The target was a DUF148 domain-containing protein, possibly a single domain of it, from root-knot nematodes of the Meloidogyne incognita group. Its site combined hydrophobic and charged helical surfaces with flanking loops, and the design was a 72-residue minibinder. Every structure and outcome here was computed, and none was measured.

Target sequence: MMTIQKEAQIAEHDHLPEFLKIATIPERQKFLQLEAETDRSKLSIRKDKQNWADRQGKIISDLYKKFEESLQQKEQQFRIERQRIAQTKLSRNAQDVDSRIQDLLKNPDIAERTLILQIERILSGTTDNIRQELQRQMPVIGPLDGNLPPTL

Starting binder: MKYIFKFILRIIFRRFAEILELVGGDDEDEQEKFPKLFDEFQKLVSEGKLSPTEAQDLIRDYILKKIESNNQ

The predicted pose of the binder on its target:
Amino acid sequence: MMTIQKEAQIAEHDHLPEFLKIATIPERQKFLQLEAETDRSKLSIRKDKQNWADRQGKIISDLYKKFEESLQQKEQQFRIERQRIAQTKLSRNAQDVDSRIQDLLKNPDIAERTLILQIERILSGTTDNIRQELQRQMPVIGPLDGNLPPTL
Amino acid sequence: MKYIFKFILRIIFRRFAEILELVGGDDEDEQEKFPKLFDEFQKLVSEGKLSPTEAQDLIRDYILKKIESNNQ
């Protein structure tokens, strides 16, 4: 009973990207485990995701390539719009701090662990006024702010 | 200093919230637990009882367990 409900519930919320839908469950797990890594650079993880896709065969590999291209385009469009909003709402000094943080968030050569440590250093090294400005003007651009488009 | 920790925790939780969405985390208990986990971690980090990297590791481990259980 419980297992049947969970399986039906998963099928009803089938929002997985197509390349993960057609992968076997163990291979889907391997891909998601790569997504969860925090101690390797984004570039190193991306290479392993590509190698994973190549091992799945041509159909999954082609779907993954299209998925990654679409994601990269959406991320670029989002960063352009975020920069435009920051230029409108932030003082010049706060824009400089925000730009440094954004450069870290898009840096493919560092791990997530390194990213959060370096962001902490940037925010600690600036003034309370700038930190308050960033919090006030960009308060809804976090992963836990709910109904907003994906952002930092 | 509370603002620094809140900002960093938002970055950490954003990444793992995206993964949770991919594993089909529409369980009502999961939907209630994840926001409460954020508030609990913010409190612990602000009190100095948990470092930001320790919070990241705990959340990563939680997500890895969810990924593993989704093999059912």

The binder's first helix lay along target Ile116, Leu123 and Ala36, and its third ran from target Leu117 to Gln29. Each round mutated the template, meaning the best binder so far.

The first round tried R15N. Binder Arg15 had formed a salt bridge and a backbone hydrogen bond with target Glu35. Predicted binding went down sharply. The binder shifted, and asparagine hydrogen-bonded to target Glu112 instead, probably a poor substitute for a long, positive side chain among acids.

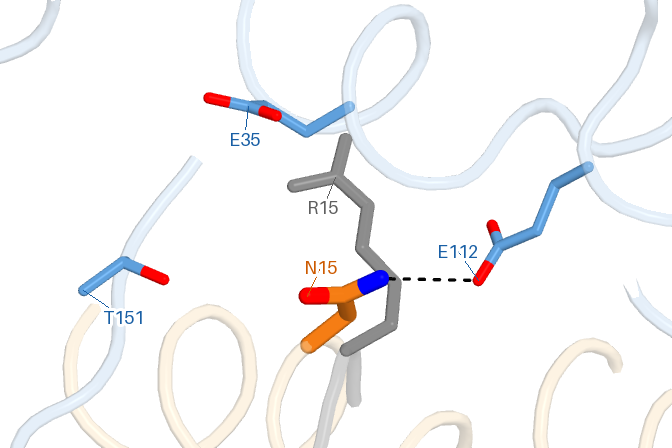
R15N near target Glu35 and Glu112, with the old side chain gray, the new one orange and target residues blue. In every panel, a dashed line is a polar contact in that particular model; the text counts only contacts that most of the models share.

Next came F13M+R14Y. Binder Phe13 had no consistent partner, while Arg14 rested on target Gly142. The variant was predicted to bind worse. Methionine reached target Leu148, and tyrosine spread along the target loop from Gly142 to Asp145. These added contacts did not explain the decline, and neither mutation could be blamed alone.

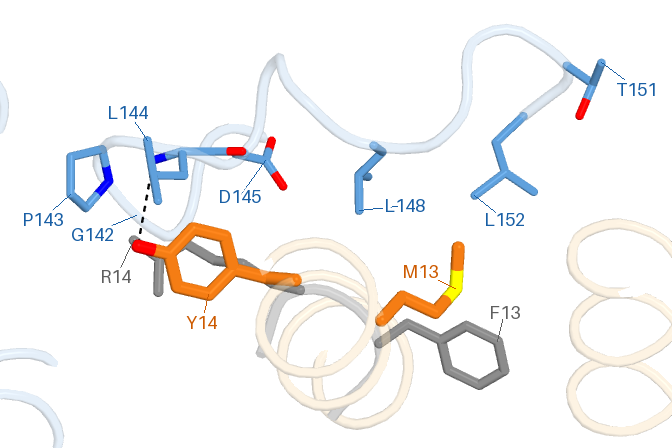
F13M+R14Y beside target Gly142 to Asp145 and Leu148.

Q56T changed a third-helix glutamine lying against target Thr38 and Ile116. Its predicted effect was to reduce binding greatly. No reliable bound arrangement emerged. Threonine is shorter and less comfortable in helices, so it may have failed to span the gap.

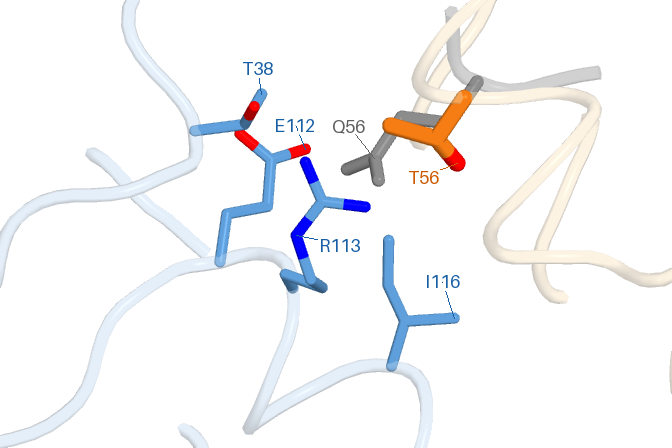
Q56T with target Thr38, Arg113 and Ile116.

I19K replaced a first-helix isoleucine that sat against target Glu35 and Ala36. It severely impaired predicted binding. The complex could not be modelled with confidence, suggesting that this spot needed nonpolar packing despite the nearby acid.

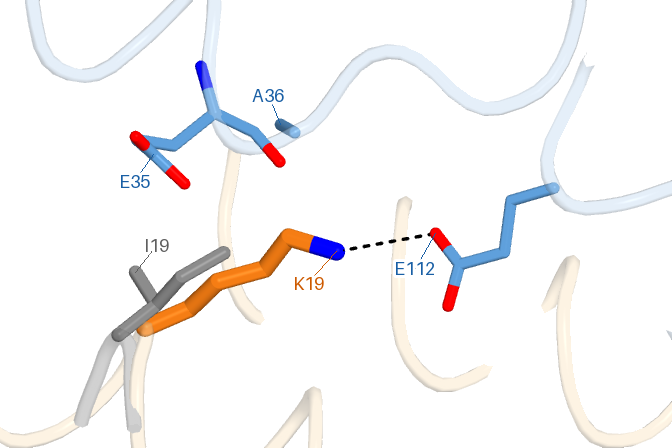
I19K near target Glu35 and Ala36.

In F7M+I12F, binder Phe7 had nestled among target Ile101, Ile119 and Leu123, and Ile12 had touched target Ile116. The variant was a weaker predicted binder. Methionine turned toward target Gln135 and Ile141, while the new phenylalanine met target Glu112, Leu115 and Ile116. Leaving the hydrophobic cluster may have been costly, though the added bulk at position 12 could also have mattered.

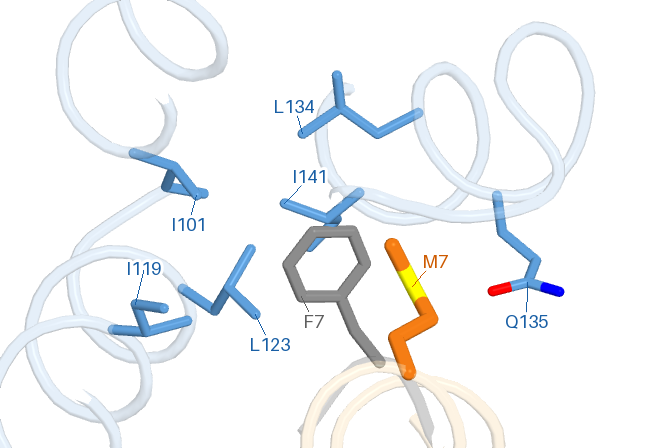
The F7M site with target Ile101, Ile119, Leu123, Gln135 and Ile141.

With F16W, which enlarged the binder ring resting on target Ala36, predicted binding got much worse. Tryptophan found no lasting contact, the binder moved, and its Ile19 also lost target Ala36. The larger ring probably did not fit.

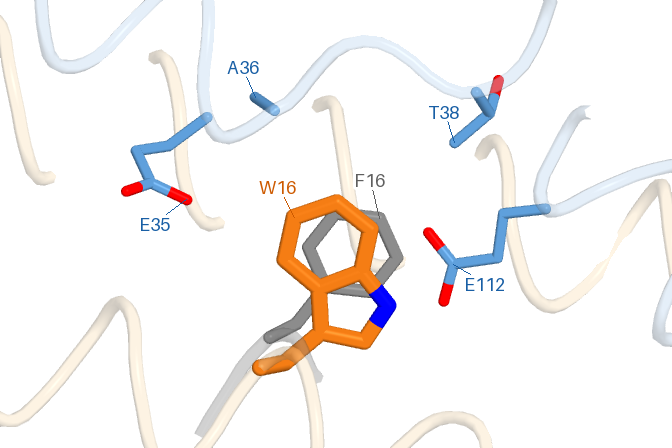
F16W near target Glu35, Ala36 and Thr38.

D57E lengthened the third-helix aspartate that formed a salt bridge with target Arg113. Predicted binding fell steeply. There was no trustworthy placement of the binder. Since the charge was unchanged, the bridge may have depended on aspartate's exact reach.

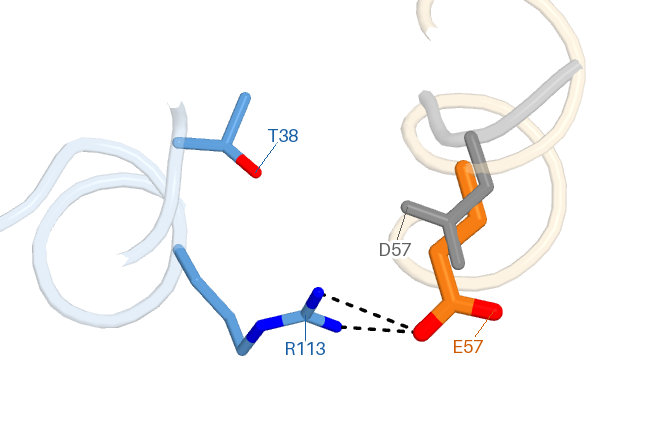
D57E with target Thr38 and Arg113.

R14P put proline where binder Arg14 had touched target Gly142. This variant was predicted to bind far worse. Its position on the target was uncertain. Proline lacks a backbone amide hydrogen and likely disrupted the first helix.

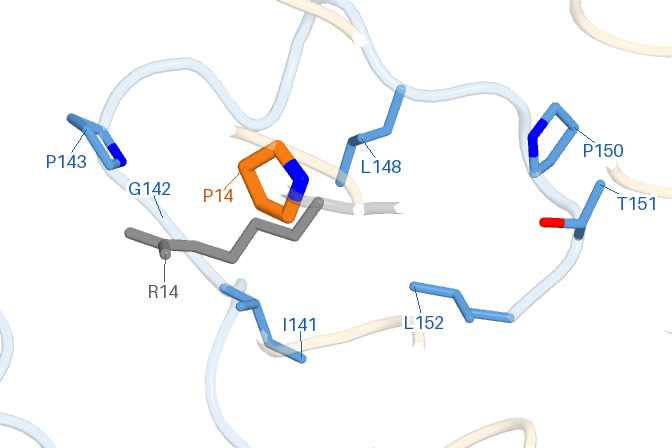
R14P near target Ile141, Gly142, Pro143 and Leu148.

I12N made the binder residue facing target Ile116 polar. The computed effect was a large reduction in binding. No convincing complex formed, plausibly because an amide is a poor partner for an isoleucine surface.

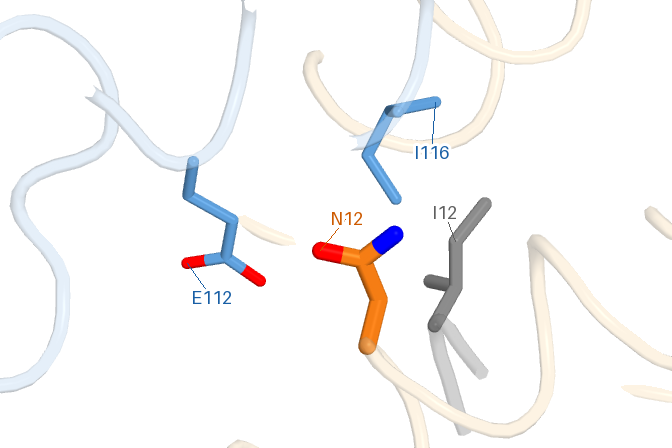
I12N with target Glu112 and Ile116.

R14E+F16L altered the binder residues touching target Gly142 and Ala36, respectively. The pair badly impaired predicted binding. Glutamate only grazed target Leu144, Asp145 and Leu148, and leucine held no stable contact. Repulsion from target Asp145, lost packing on Ala36, or both could have been responsible.

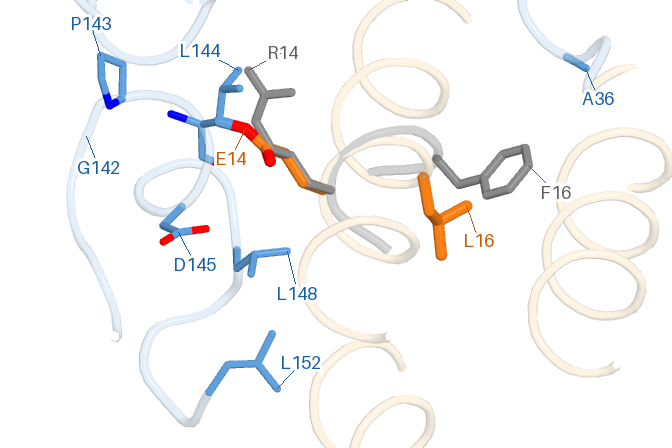
R14E+F16L with target Ala36, Gly142 to Asp145 and Leu148.

F16V+T53D changed the binder's ring on target Ala36 and its threonine on target Ile116 and Leu117. It was a much weaker predicted binder. Aspartate bridged to target Arg113, but valine engaged nothing steadily, and the binder shifted, pulling its Arg60 off target Thr38. Every replacement of Phe16 had lost the Ala36 contact, hinting that phenylalanine's shape mattered, although only tryptophan was tested alone.

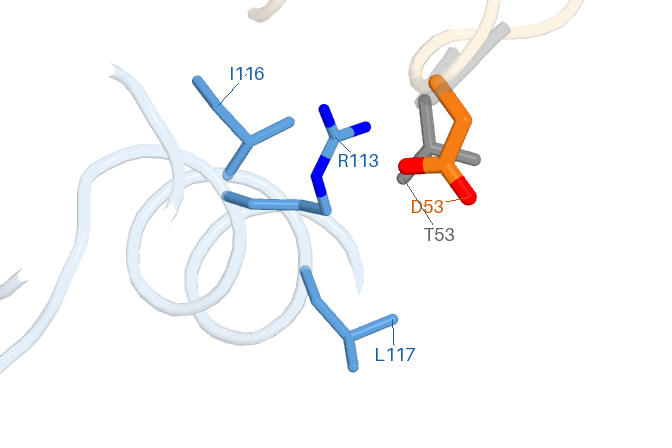
The T53D site with target Arg113, Ile116 and Leu117.

F7Y+N70S added a hydroxyl to the binder ring among target Ile101, Ile119 and Leu123, and shortened an asparagine that had brushed target Ile25. Predicted binding got better, and this became the template. The binder settled differently. Tyrosine kept the cluster, added target Leu134 and Ile141, and made a backbone hydrogen bond with target Gln135, while serine had no regular partner. Extended aromatic packing was the likelier cause, but it was not isolated.

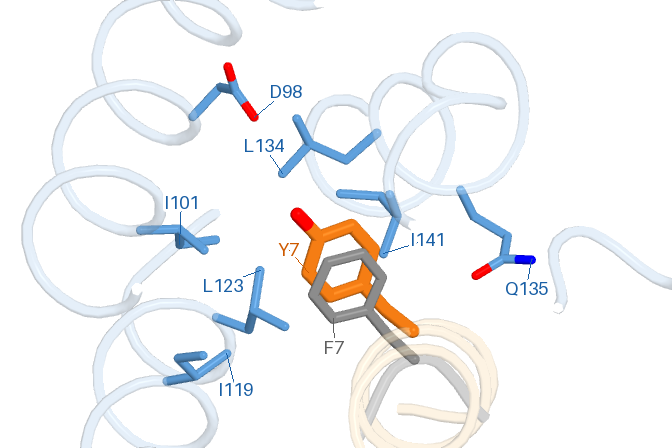
The F7Y site with target Ile101, Ile119, Leu123, Leu134, Gln135 and Ile141.

Then came R14A+E21Y. In this template, binder Arg14 touched target Gly142 and hydrogen-bonded to the backbone of Ile141, while binder Glu21 skimmed target His15 and Pro149. Predicted binding went up, and both mutations were carried forward. Alanine lightly met target Val140, Ile141 and Leu148. Tyrosine hydrogen-bonded to target His15 and lay against it and Asn147. The ring may have added an anchor, or the small, helix-friendly alanine may have accommodated the target loop.

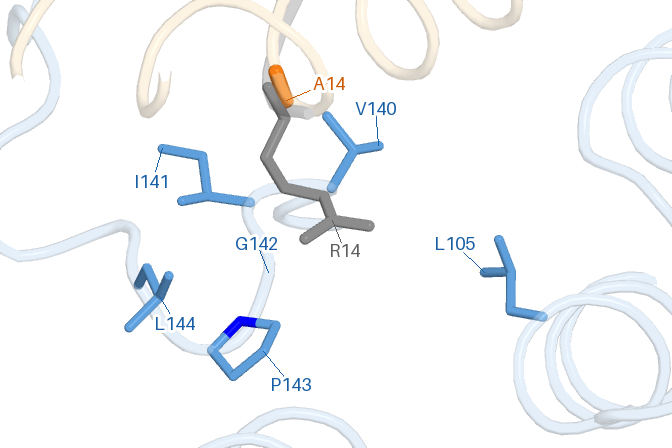
The R14A site beside target Val140 to Leu144.

R10Q+F38Y followed. Binder Arg10 had hydrogen-bonded to the backbones of target Gln135 and Met138 and touched Val140, while second-helix Phe38 leaned on target Leu152. The variant was predicted to bind worse. Glutamine still reached target Gln135 and Val140 but lost the backbone bonds, and tyrosine let go of target Leu152. Either loss might have accounted for the result.

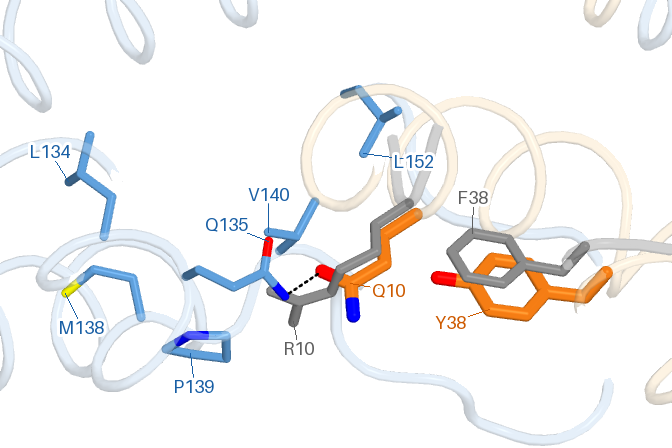
R10Q+F38Y with target Gln135, Met138, Val140 and Leu152.

M1N changed the binder's N-terminal residue, which had a backbone hydrogen bond with target Asp128. Its predicted effect was to improve binding, so it joined the template. Asparagine made only glancing contact with target Asp128 and Arg131. Elsewhere, binder Ile4 gained target Glu120, and binder Tyr7 and Arg10 gained target Ile141, while some hydrogen bonds disappeared. The benefit may have been indirect, as the local contacts did not explain it.

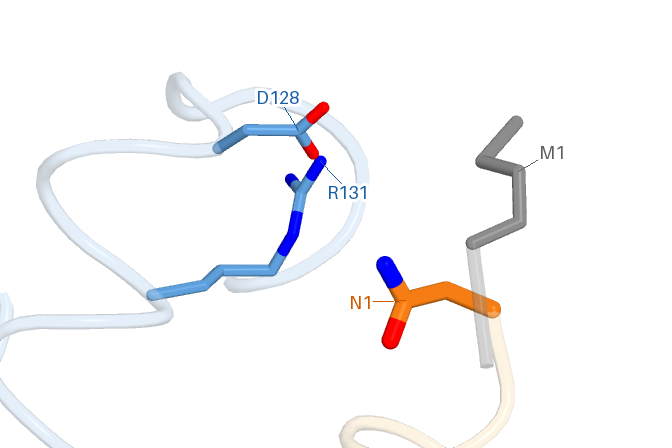
M1N near target Asp128 and Arg131.

G24V added a side chain to a binder loop glycine that had grazed target His13. It hardly moved predicted binding, and the template stayed. Valine just brushed target His15. Binder Leu22 gained a backbone hydrogen bond with that histidine while binder Tyr21 lost its own bond to it, so gains and losses perhaps cancelled.

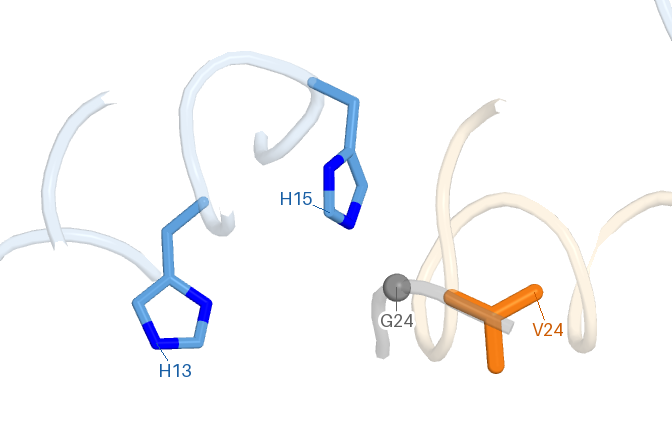
G24V with target His13 and His15.

D26L replaced a binder loop aspartate that hydrogen-bonded to target His15. The variant was a far weaker predicted binder. Leucine had no persistent partner, and binder Ala14 and Phe16 lost target Leu148 and Ala36, respectively. The polar link had probably helped hold this region in place.

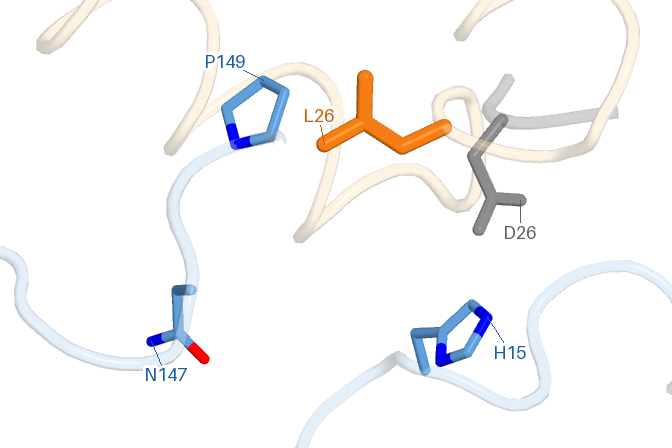
D26L near target His15, Asn147 and Pro149.

The best design overall carried M1N+F7Y+R14A+E21Y+N70S. It had a confidently modelled interface and was predicted to bind far better than the starting binder.

Final binder: NKYIFKYILRIIFARFAEILYLVGGDDEDEQEKFPKLFDEFQKLVSEGKLSPTEAQDLIRDYILKKIESSNQ

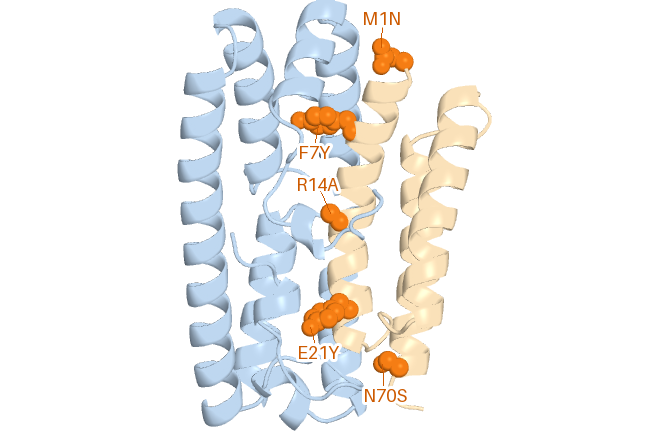
The final complex, with the target pale blue, the binder pale orange and side chains that differ from the start as orange spheres.

For this target, the predictions favored a hydrophobic face on the binder's first helix: an aromatic ring at position 7 among target Ile101, Ile119, Leu123 and Ile141, isoleucine at 12 on target Ile116, and Phe16 and Ile19 over target Ala36. Binder Ile4, Ile8 and Ile11 completed that face but were never varied.

Around it, the predictions favored specific polar partners: binder Arg15 by target Glu35 and Glu112, Asp26 at target His15, Gln56 at target Thr38, and Asp57 at target Arg113. Asparagine was preferred at the binder's N-terminus. Support for Ala14, Tyr21 and keeping Arg10 and Phe38 came from paired mutations, as did that for Tyr7, so it was less certain. The predictions argued against polar residues at binder positions 12 and 19, proline within the first helix, resizing Phe16, and shortening or lengthening the side chains that made salt bridges.